# Designing a minibinder for an archaeal N-acetyltransferase

The target is Probable N-acetyltransferase 14, from Archaea.

Target sequence: MKINQIIFRPFRPEDVEDVLKIASSRFKEKYSSSLILQIYKYFPEGFLVAELEGEIVGYITAVPHYPTSLRVLMVAVKREHEGRGIGSQLMGRIETLAYMKGYSSVKLEVRQDNIRAIGFYRSRGYRTVGMIEHYYSDGSDAFIMEKPLNF

Starting binder sequence: MEELLEKILEAFREMISEGSRFSNAELHIIFIFAYNEVLRSRPDVVVDDEEFEEFYDYVMRFYRELRRRQ

This is the structural model for those sequences.
């Protein structure tokens, strides 16, 4: 059996239901289709999907955090497709976009108890710069992490 | 900063629907949009991470109070 190539491309509005399915399976938080489409309309170049054989298997959304940062709002990969570097590729493409657009850093939030994700972001050059108490619906705190970009 | 926060709160209020429920993560995204709407026209203003967190906390307190009255 041959391994098909994963294609990374811009989000299109017709992808919204597939993105919502991934979001609902990976996050406790609920997102409406109107919010997903609003994120797209706000900063379309920051909304990427990963596609395998016509199936959306992952996505990332990012928007400006004025004046100098790009902020990742969501990154998710279907559970059955984890471990294939899809999340790293999505993050890397957003980091490249931020560099090309002249942003000084990329920011994100992560659950403070998600040690694996924190370790992953640290290995990519992110560091903790703050915390938001009770950020998640279950009352969990979020670390704010930031990766400086070389300009 | 009080004037900036008031403008951010006004923008946030306009983006939320009366009676709608939002997750905390959704509220954070809406807050980012409100923050950016105000800040995109103010390249002279720098808001550090602590100020950003204070603005976020203030706006979230407003939302929670609004929800209690509905």
């Amino acid at each position: 059996m041959k391994i098909n190539q994963i294609i990374f491309r811009p989000f299109r509005p017709e992808d919204v239901e597939d993105v919502l399915k991934i979001a609902s399976s990976r996050f406790k938080e609920k997102y409406s289709s109107s919010l997903i489409l609003q994120i797209y309309k706000y900063f379309p170049e920051g909304f990427l999907v990963a596609e395998l054989e016509g199936e959306i298997v992952g996505y990332i959304t990012a928007v400006p955090h004025y004046p100098t940062s790009l902020r990742v709002l969501m990154v998710a990969v279907k559970r059955e497709h984890e471990g294939r570097g899809i999340g790293s590729q999505l993050m890397g493409r957003i980091e490249t976009l931020a560099y090309m657009k002249g942003y000084s850093s990329v920011k994100l939030e992560v659950r403070q108890d998600n040690i694996r994700a924190i370790g992953f972001y640290r290995s990519r050059g992110y560091r903790t710069v703050g915390m938001i108490e009770h950020y998640y619906s279950d009352g969990s705190d979020a670390f704010i992490m930031e990766k400086p970009l070389n300009f | 900063m009080e004037e900036l926060l008031e403008k951010i709160l006004e923008a946030f209020r306009e983006m939320i629907s009366e009676g709608s429920r939002f997750s905390n993560a959704e509220l954070h995204i809406i807050f980012i949009f409100a923050y950016n709407e105000v800040l995109r026209s103010r390249p002279d203003v720098v808001v550090d991470d602590e100020e950003f967190e204070e603005f976020y906390d203030y706006v979230m307190r407003f939302y929670r109070e609004l929800r209690r009255r509905q």

All structures and binding effects described here come from computation rather than measurement.

## Trial 1

Problem: What does the binder mutation Glu53Ala do to affinity for the target?

Solution: It raises predicted affinity, and this design becomes the current lead. In binder helix 3, Glu53 hydrogen-bonds to the backbone of target Met131 and rests against target Ile144, whereas alanine only grazes target Met131 and Ile132. Lost contacts do not explain a gain, though confining a charged glutamate here may cost more than its hydrogen bond repays.

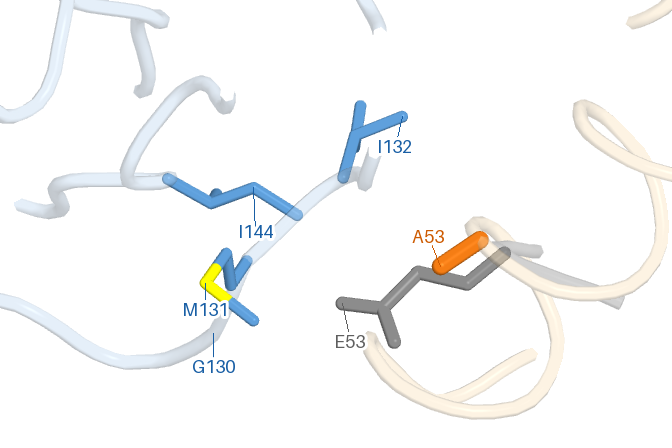
Glu53Ala, with the old side chain gray, the new one orange, and target Gly130, Met131, Ile132 and Ile144 blue. Here and below, any dashes link polar atoms that lie close in one sampled model; the discussion ignores those that don't recur across predictions.

## Trial 2

Problem: Do Asn24Phe and Phe52Asn together compromise binding?

Solution: Yes, predicted binding is compromised, so the lead stays. In binder helix 2, Phe24 lies against target Tyr135, Tyr136 and Ser137 but loses the asparagine's hydrogen bonds to that loop's backbone. In helix 3, binder Asn52 trades packing against target His65 and Arg71 for a hydrogen bond to that histidine. Binder His28 also loses its hydrogen bond to target Glu109. Either mutation could be responsible.

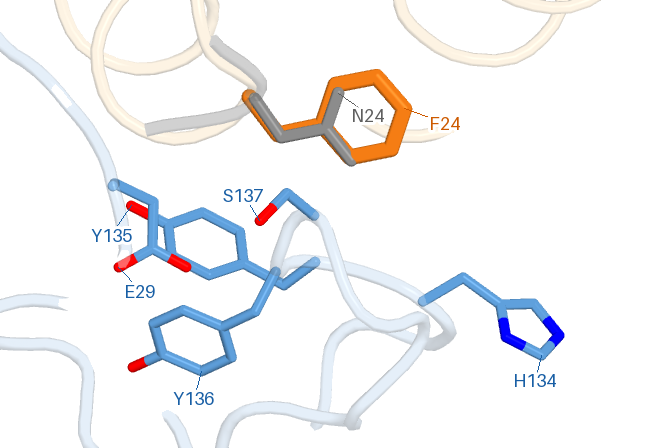
Asn24Phe beside target Glu29 and the target loop from His134 to Ser137.

## Trial 3

Problem: Could His28Arg with Ile29Val weaken the interaction with the target?

Solution: Unlikely; they are predicted to strengthen it, and both join the lead. In helix 2, binder His28 contacts target Glu109 and Tyr135, while arginine forms a salt bridge with target Glu29 and lies along target Tyr135 and Tyr136. The smaller binder Val29 still meets target Leu35 and Ile39 but lets go of target Tyr31 and Leu73. The new charge pair may help, but neither mutation is tested alone.

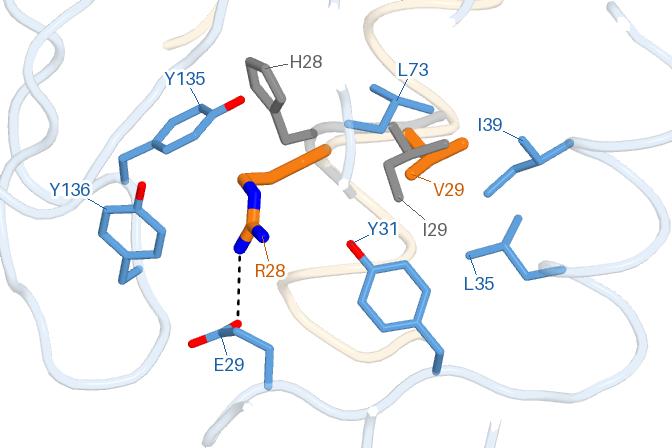
His28Arg and Ile29Val among target Glu29, Tyr31, Leu35, Ile39, Leu73, Tyr135 and Tyr136.

## Trial 4

Problem: What does Ala25Gly do to affinity?

Solution: It leaves predicted affinity about the same and is not adopted here. Binder Ala25, in helix 2, nestles against target Glu29 and Tyr31. Glycine instead makes a backbone hydrogen bond to target Glu29, while binder Glu26 gains contact with target Tyr31 and binder Val29 with target Leu73. These gains may offset the missing methyl group.

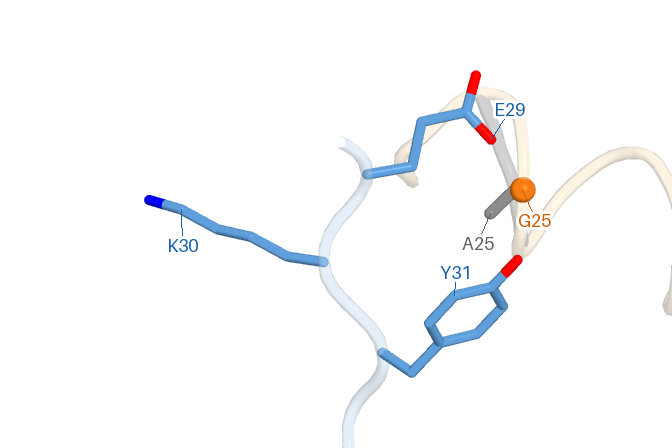
Ala25Gly next to target Glu29, Lys30 and Tyr31.

## Trial 5

Problem: Is binding compromised by Asn24Tyr plus Leu39Trp?

Solution: Yes, modelled binding is weaker, and neither helix 2 mutation is kept. Binder Tyr24 retains contact with target Tyr136 and Ser137 and adds a hydrogen bond to the backbone of target His134. Binder Trp39 leans on target Tyr66, which leucine hardly reaches. These added contacts do not explain the loss.

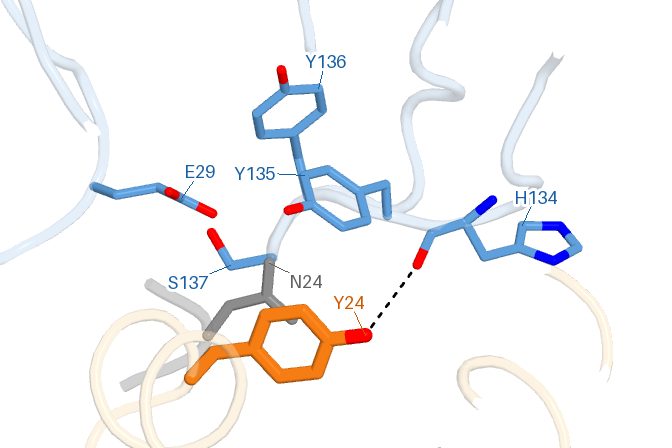
Asn24Tyr near target His134, Tyr135, Tyr136 and Ser137.

## Trial 6

Problem: Could Glu26Leu, Arg28Pro, Leu39Phe and Phe52Leu together weaken the interaction?

Solution: Yes, it is predicted to be far weaker, and the lead stands. The variant cannot be placed reliably on the target, so its contacts are unknown. In the lead, binder Glu26 hydrogen-bonds to target Ser32, Arg28 pairs with target Glu29, Leu39 skims target Tyr66, and Phe52 meets target His65, Arg71 and Ile132. Proline may disrupt helix 2, but any of the mutations could contribute.

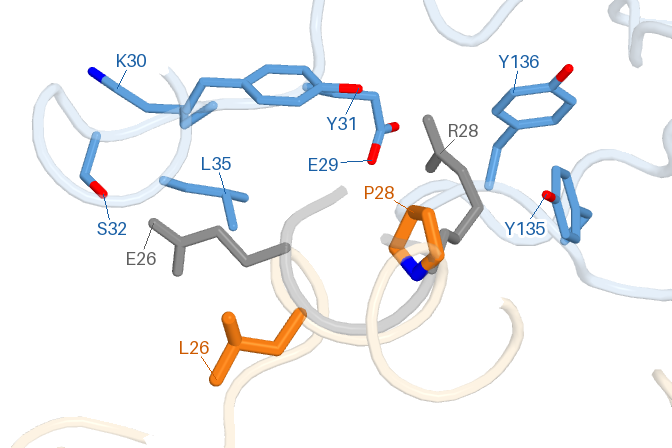
Arg28Pro and Glu26Leu, laid onto the earlier design's pose, near target Glu29, Ser32, Leu35, Tyr135 and Tyr136.

## Trial 7

Problem: How does Asp49Arg affect affinity for the target?

Solution: It reduces predicted affinity, so aspartate stays. Binder Asp49, in helix 3, forms a salt bridge with target Lys107 and touches target Ile144, though it sits near the like-charged target Glu146. Arginine contacts target Val129 instead, and binder Phe52 loses touch with target Arg71. The salt bridge seems to be worth more than relief from the neighboring negative charge.

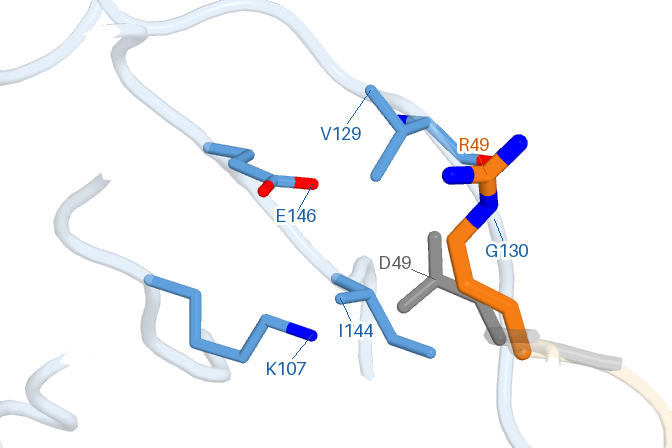
Asp49Arg with target Lys107, Val129, Ile144 and Glu146.

## Trial 8

Problem: Does Asn24Gln compromise binding?

Solution: No, predicted binding is intact but no better, so the lead is unchanged. The longer amide stays against target Tyr136 and Ser137, and both it and binder Arg28 gain hydrogen bonds to the backbone of target Tyr135. This loop appears to accept either amide.

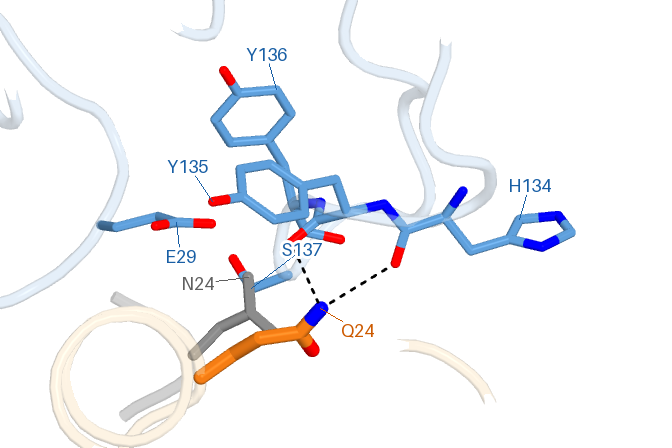
Asn24Gln alongside target Tyr135, Tyr136 and Ser137.

## Trial 9

Problem: Might Ile32Trp with Tyr35Thr weaken the interaction?

Solution: Yes, weaker binding is expected, and both helix 2 mutations are dropped. Binder Trp32 keeps the isoleucine's contact with target Arg71, reaches target His65 and hydrogen-bonds to target Tyr135. Binder Thr35, however, loses the tyrosine's packing against target His65 and its hydrogen bond to the backbone of target Tyr66. Binder Phe52 also parts from target Arg71 and Ile132. Threonine may be too short, tryptophan may crowd its neighbors, or both.

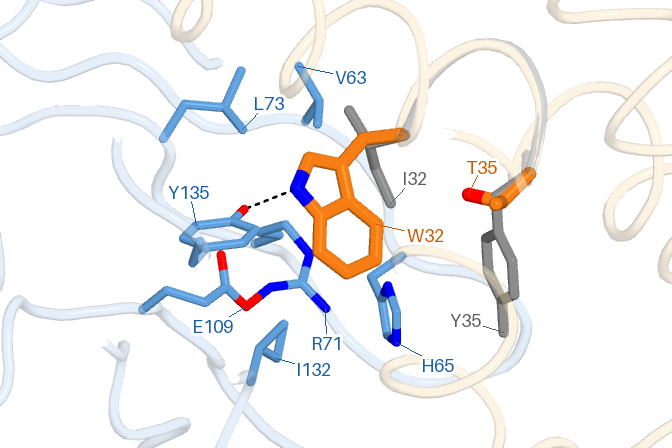
Ile32Trp and Tyr35Thr near target Val63, His65, Arg71, Ile132 and Tyr135.

## Trial 10

Problem: What do Ala25Gly, Arg28Phe, Ile32Val and Tyr56Phe together do to affinity?

Solution: They raise predicted affinity, and all four enter the current lead. Binder Phe28 gives up the salt bridge to target Glu29 and settles against target Arg71, Glu109 and Tyr135. The backbones of binder Gly25 and Asn24 now hydrogen-bond to target Glu29, and that asparagine gains bonds to target Tyr136 and Ser137.

Binder Val32 only brushes target Val63, Pro64 and Arg71. In helix 3, binder Phe56 keeps contact with target Ile132 but not target Tyr135, while binder Phe52 leaves target Ile132. A closer fit at the start of helix 2 may outweigh these losses. Ala25Gly alone changes little, so the gain appears to need at least one of its companions.

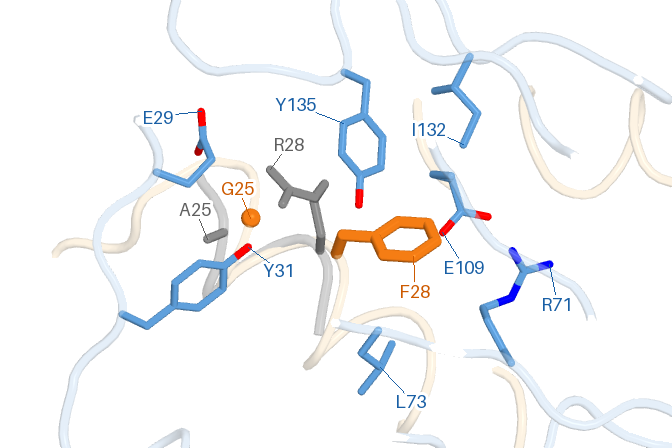
Arg28Phe and Ala25Gly among target Glu29, Tyr31, Arg71, Glu109 and Tyr135.

## Trial 11

Problem: Do Gly25Asp, Ile30Leu, Tyr35Phe and Asp49Ser compromise binding when combined?

Solution: Yes, predicted binding suffers badly, and none is kept. Binder Asp25 hydrogen-bonds to target Tyr31 and Tyr135, but neighboring Asn24 loses its bonds to target Tyr136 and Ser137. Lacking a hydroxyl, binder Phe35 still meets target His65 but no longer bonds to the backbone of target Tyr66. Binder Ser49 forfeits the salt bridge with target Lys107, and position 30 merely shifts a faint contact from target Leu35 to Gln38. The polar losses probably add up, though their shares are unknown.

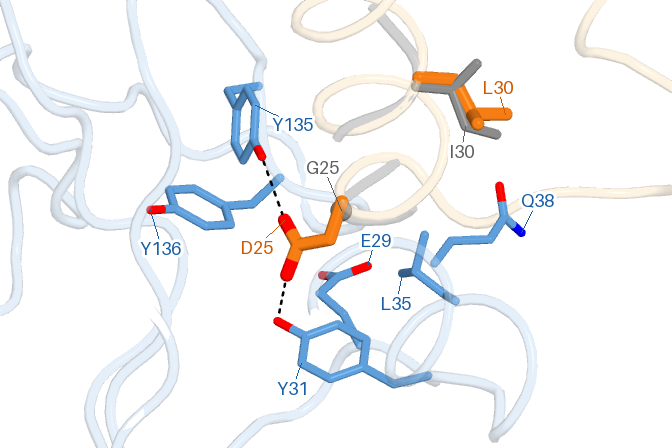
Gly25Asp and Ile30Leu with target Glu29, Tyr31, Leu35, Gln38, Tyr135 and Tyr136.

## Trial 12

Problem: Could Gly19Pro weaken the interaction?

Solution: Unlikely; it is expected to stay similar, and the lead keeps glycine. Position 19 lies in a binder loop, where neither residue makes lasting contact with the target. The loop apparently tolerates proline's rigidity.

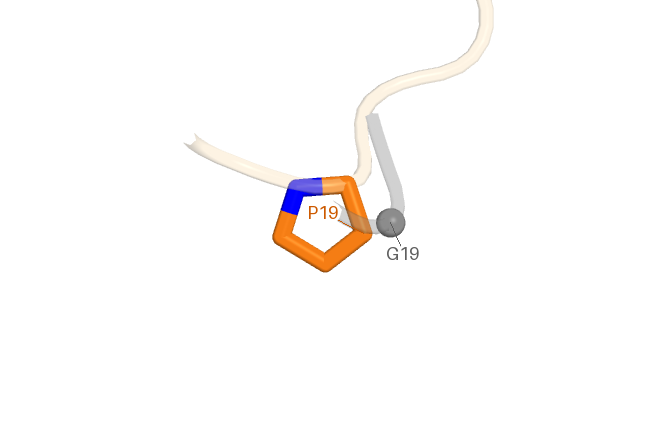
Gly19Pro, with no target residue close enough to draw.

## Trial 13

Problem: What effect does Phe52Pro have on affinity?

Solution: It sharply reduces predicted affinity and is discarded. Binder Phe52 lies against target His65 and Arg71, whereas the proline variant has no dependable modelled position on the target. Proline removes the aromatic ring and may also kink helix 3, effects this trial cannot separate.

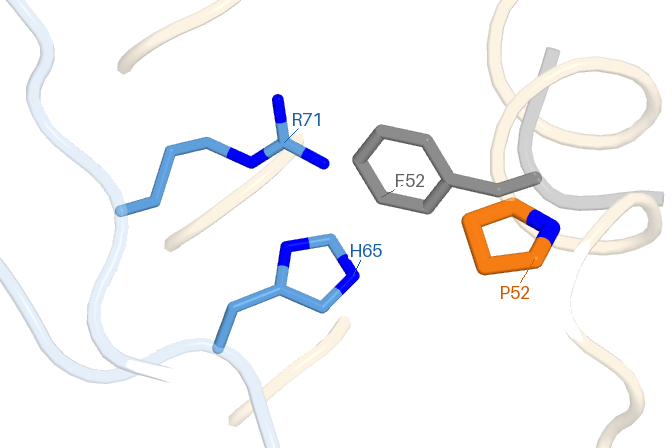
Phe52Pro beside target His65 and Arg71.

## Trial 14

Problem: Is binding compromised by Ile30Tyr with Arg67Lys?

Solution: No, computed binding is about the same, and the lead stays. In helix 2, binder Ile30 scarcely reaches target Leu35, while tyrosine rests against it and target Gln38, hydrogen-bonding to the latter. Binder position 67, in helix 3, has no stable target contact either way. The extra contacts bring no evident net benefit.

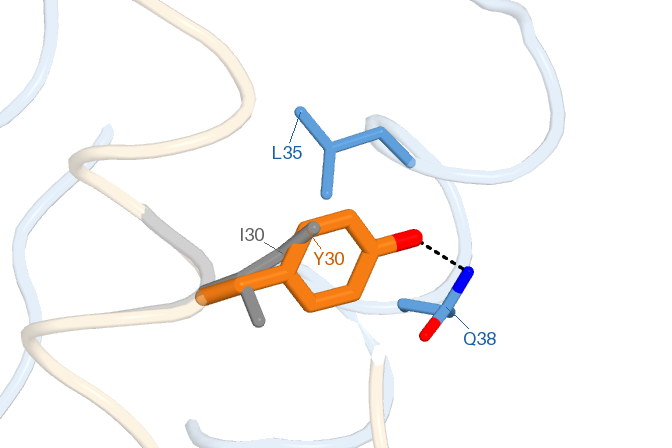
Ile30Tyr next to target Leu35 and Gln38.

## Trial 15

Problem: Might Arg64Lys weaken the interaction?

Solution: Unlikely; predicted binding stays similar, and the mutation is not carried forward. The swap preserves a positive charge in binder helix 3, and neither side chain consistently engages the target.

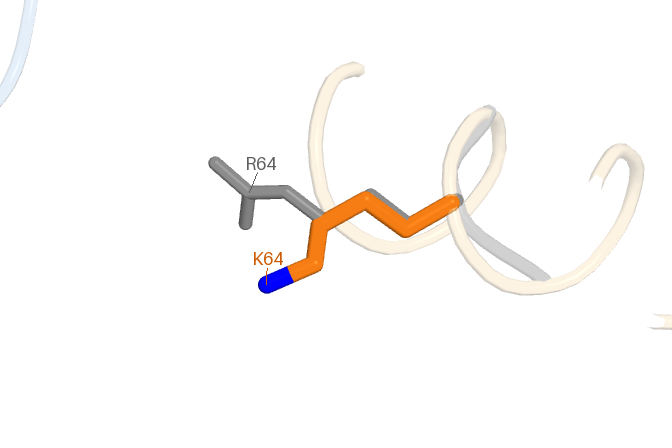
Arg64Lys, with no target residue near enough to show.

## Trial 16

Problem: What do Ser23Arg, Asn24Trp, Tyr35Thr and Ala53Phe do to affinity?

Solution: They greatly reduce predicted affinity, so the lead is retained. No trustworthy bound arrangement emerges, leaving only the old contacts as clues. Binder Ser23, in a loop, hydrogen-bonds to the backbone of target Lys30, Asn24 bonds to the target loop around Tyr136, Tyr35 holds target His65 and Tyr66, and Ala53 touches target Ile132. Added bulk and the missing tyrosine could both contribute.

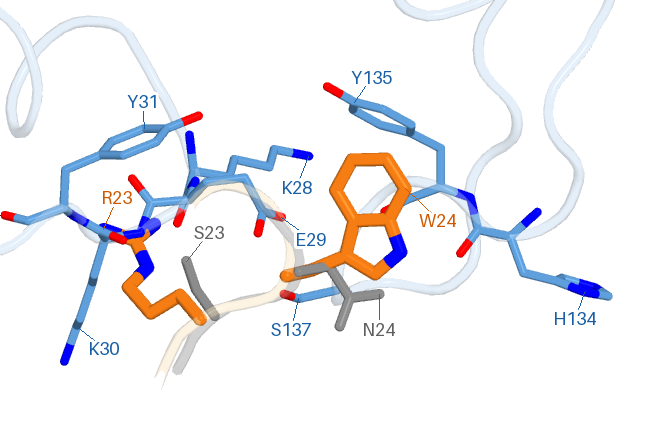
Asn24Trp and Ser23Arg, laid onto the earlier design's pose, near target Glu29, Lys30, Tyr31, Tyr135 and Ser137.

## The final design and what the target wants

The best design comes from trial 10 and is predicted to bind far better than the start. It carries Ala25Gly, His28Phe, Ile29Val, Ile32Val, Glu53Ala and Tyr56Phe.

Final binder sequence: MEELLEKILEAFREMISEGSRFSNGELFVIFVFAYNEVLRSRPDVVVDDEEFAEFFDYVMRFYRELRRRQ

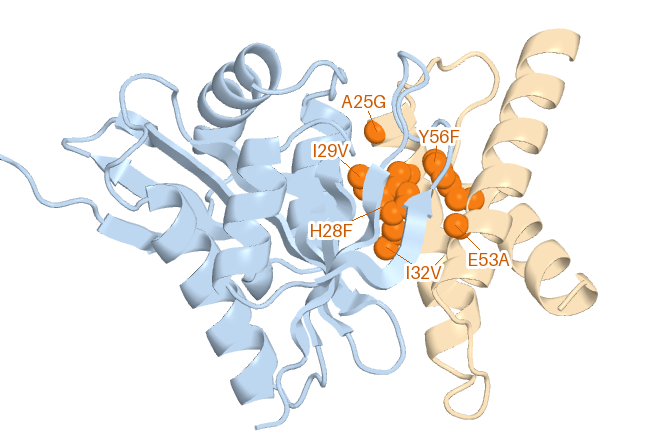
The final complex, with the target pale blue, the binder pale orange and side chains that differ from the start as orange spheres.

The predictions favor an interface carried mainly by binder helix 2. Its start suits compact residues that hydrogen-bond to target loops: an amide at 24, glycine or alanine at 25, and Glu26 facing target Ser32. Next come Phe28 against target Arg71, Glu109 and Tyr135, and modest aliphatic side chains at 29 and 32, all supported only in combination. Binder Tyr35 offers a ring to target His65 and a hydrogen bond to the backbone of target Tyr66. Binder Phe33, Asn36 and Arg40 cover the area around target Tyr42 and Tyr66, though no trial tests them.

On binder helix 3, the predictions favor an acid at 49 for target Lys107, an aromatic ring at 52 for target His65 and Arg71, and a small residue at 53, which joins Phe56 against target Ile132. They disfavor charge reversal at 49 and proline within the contacting helices. Designs with an aromatic residue at 24 or without Tyr35 also fare worse, always alongside other mutations. Overall, the predictions favor preserving these anchors over adding bulk for extra contact.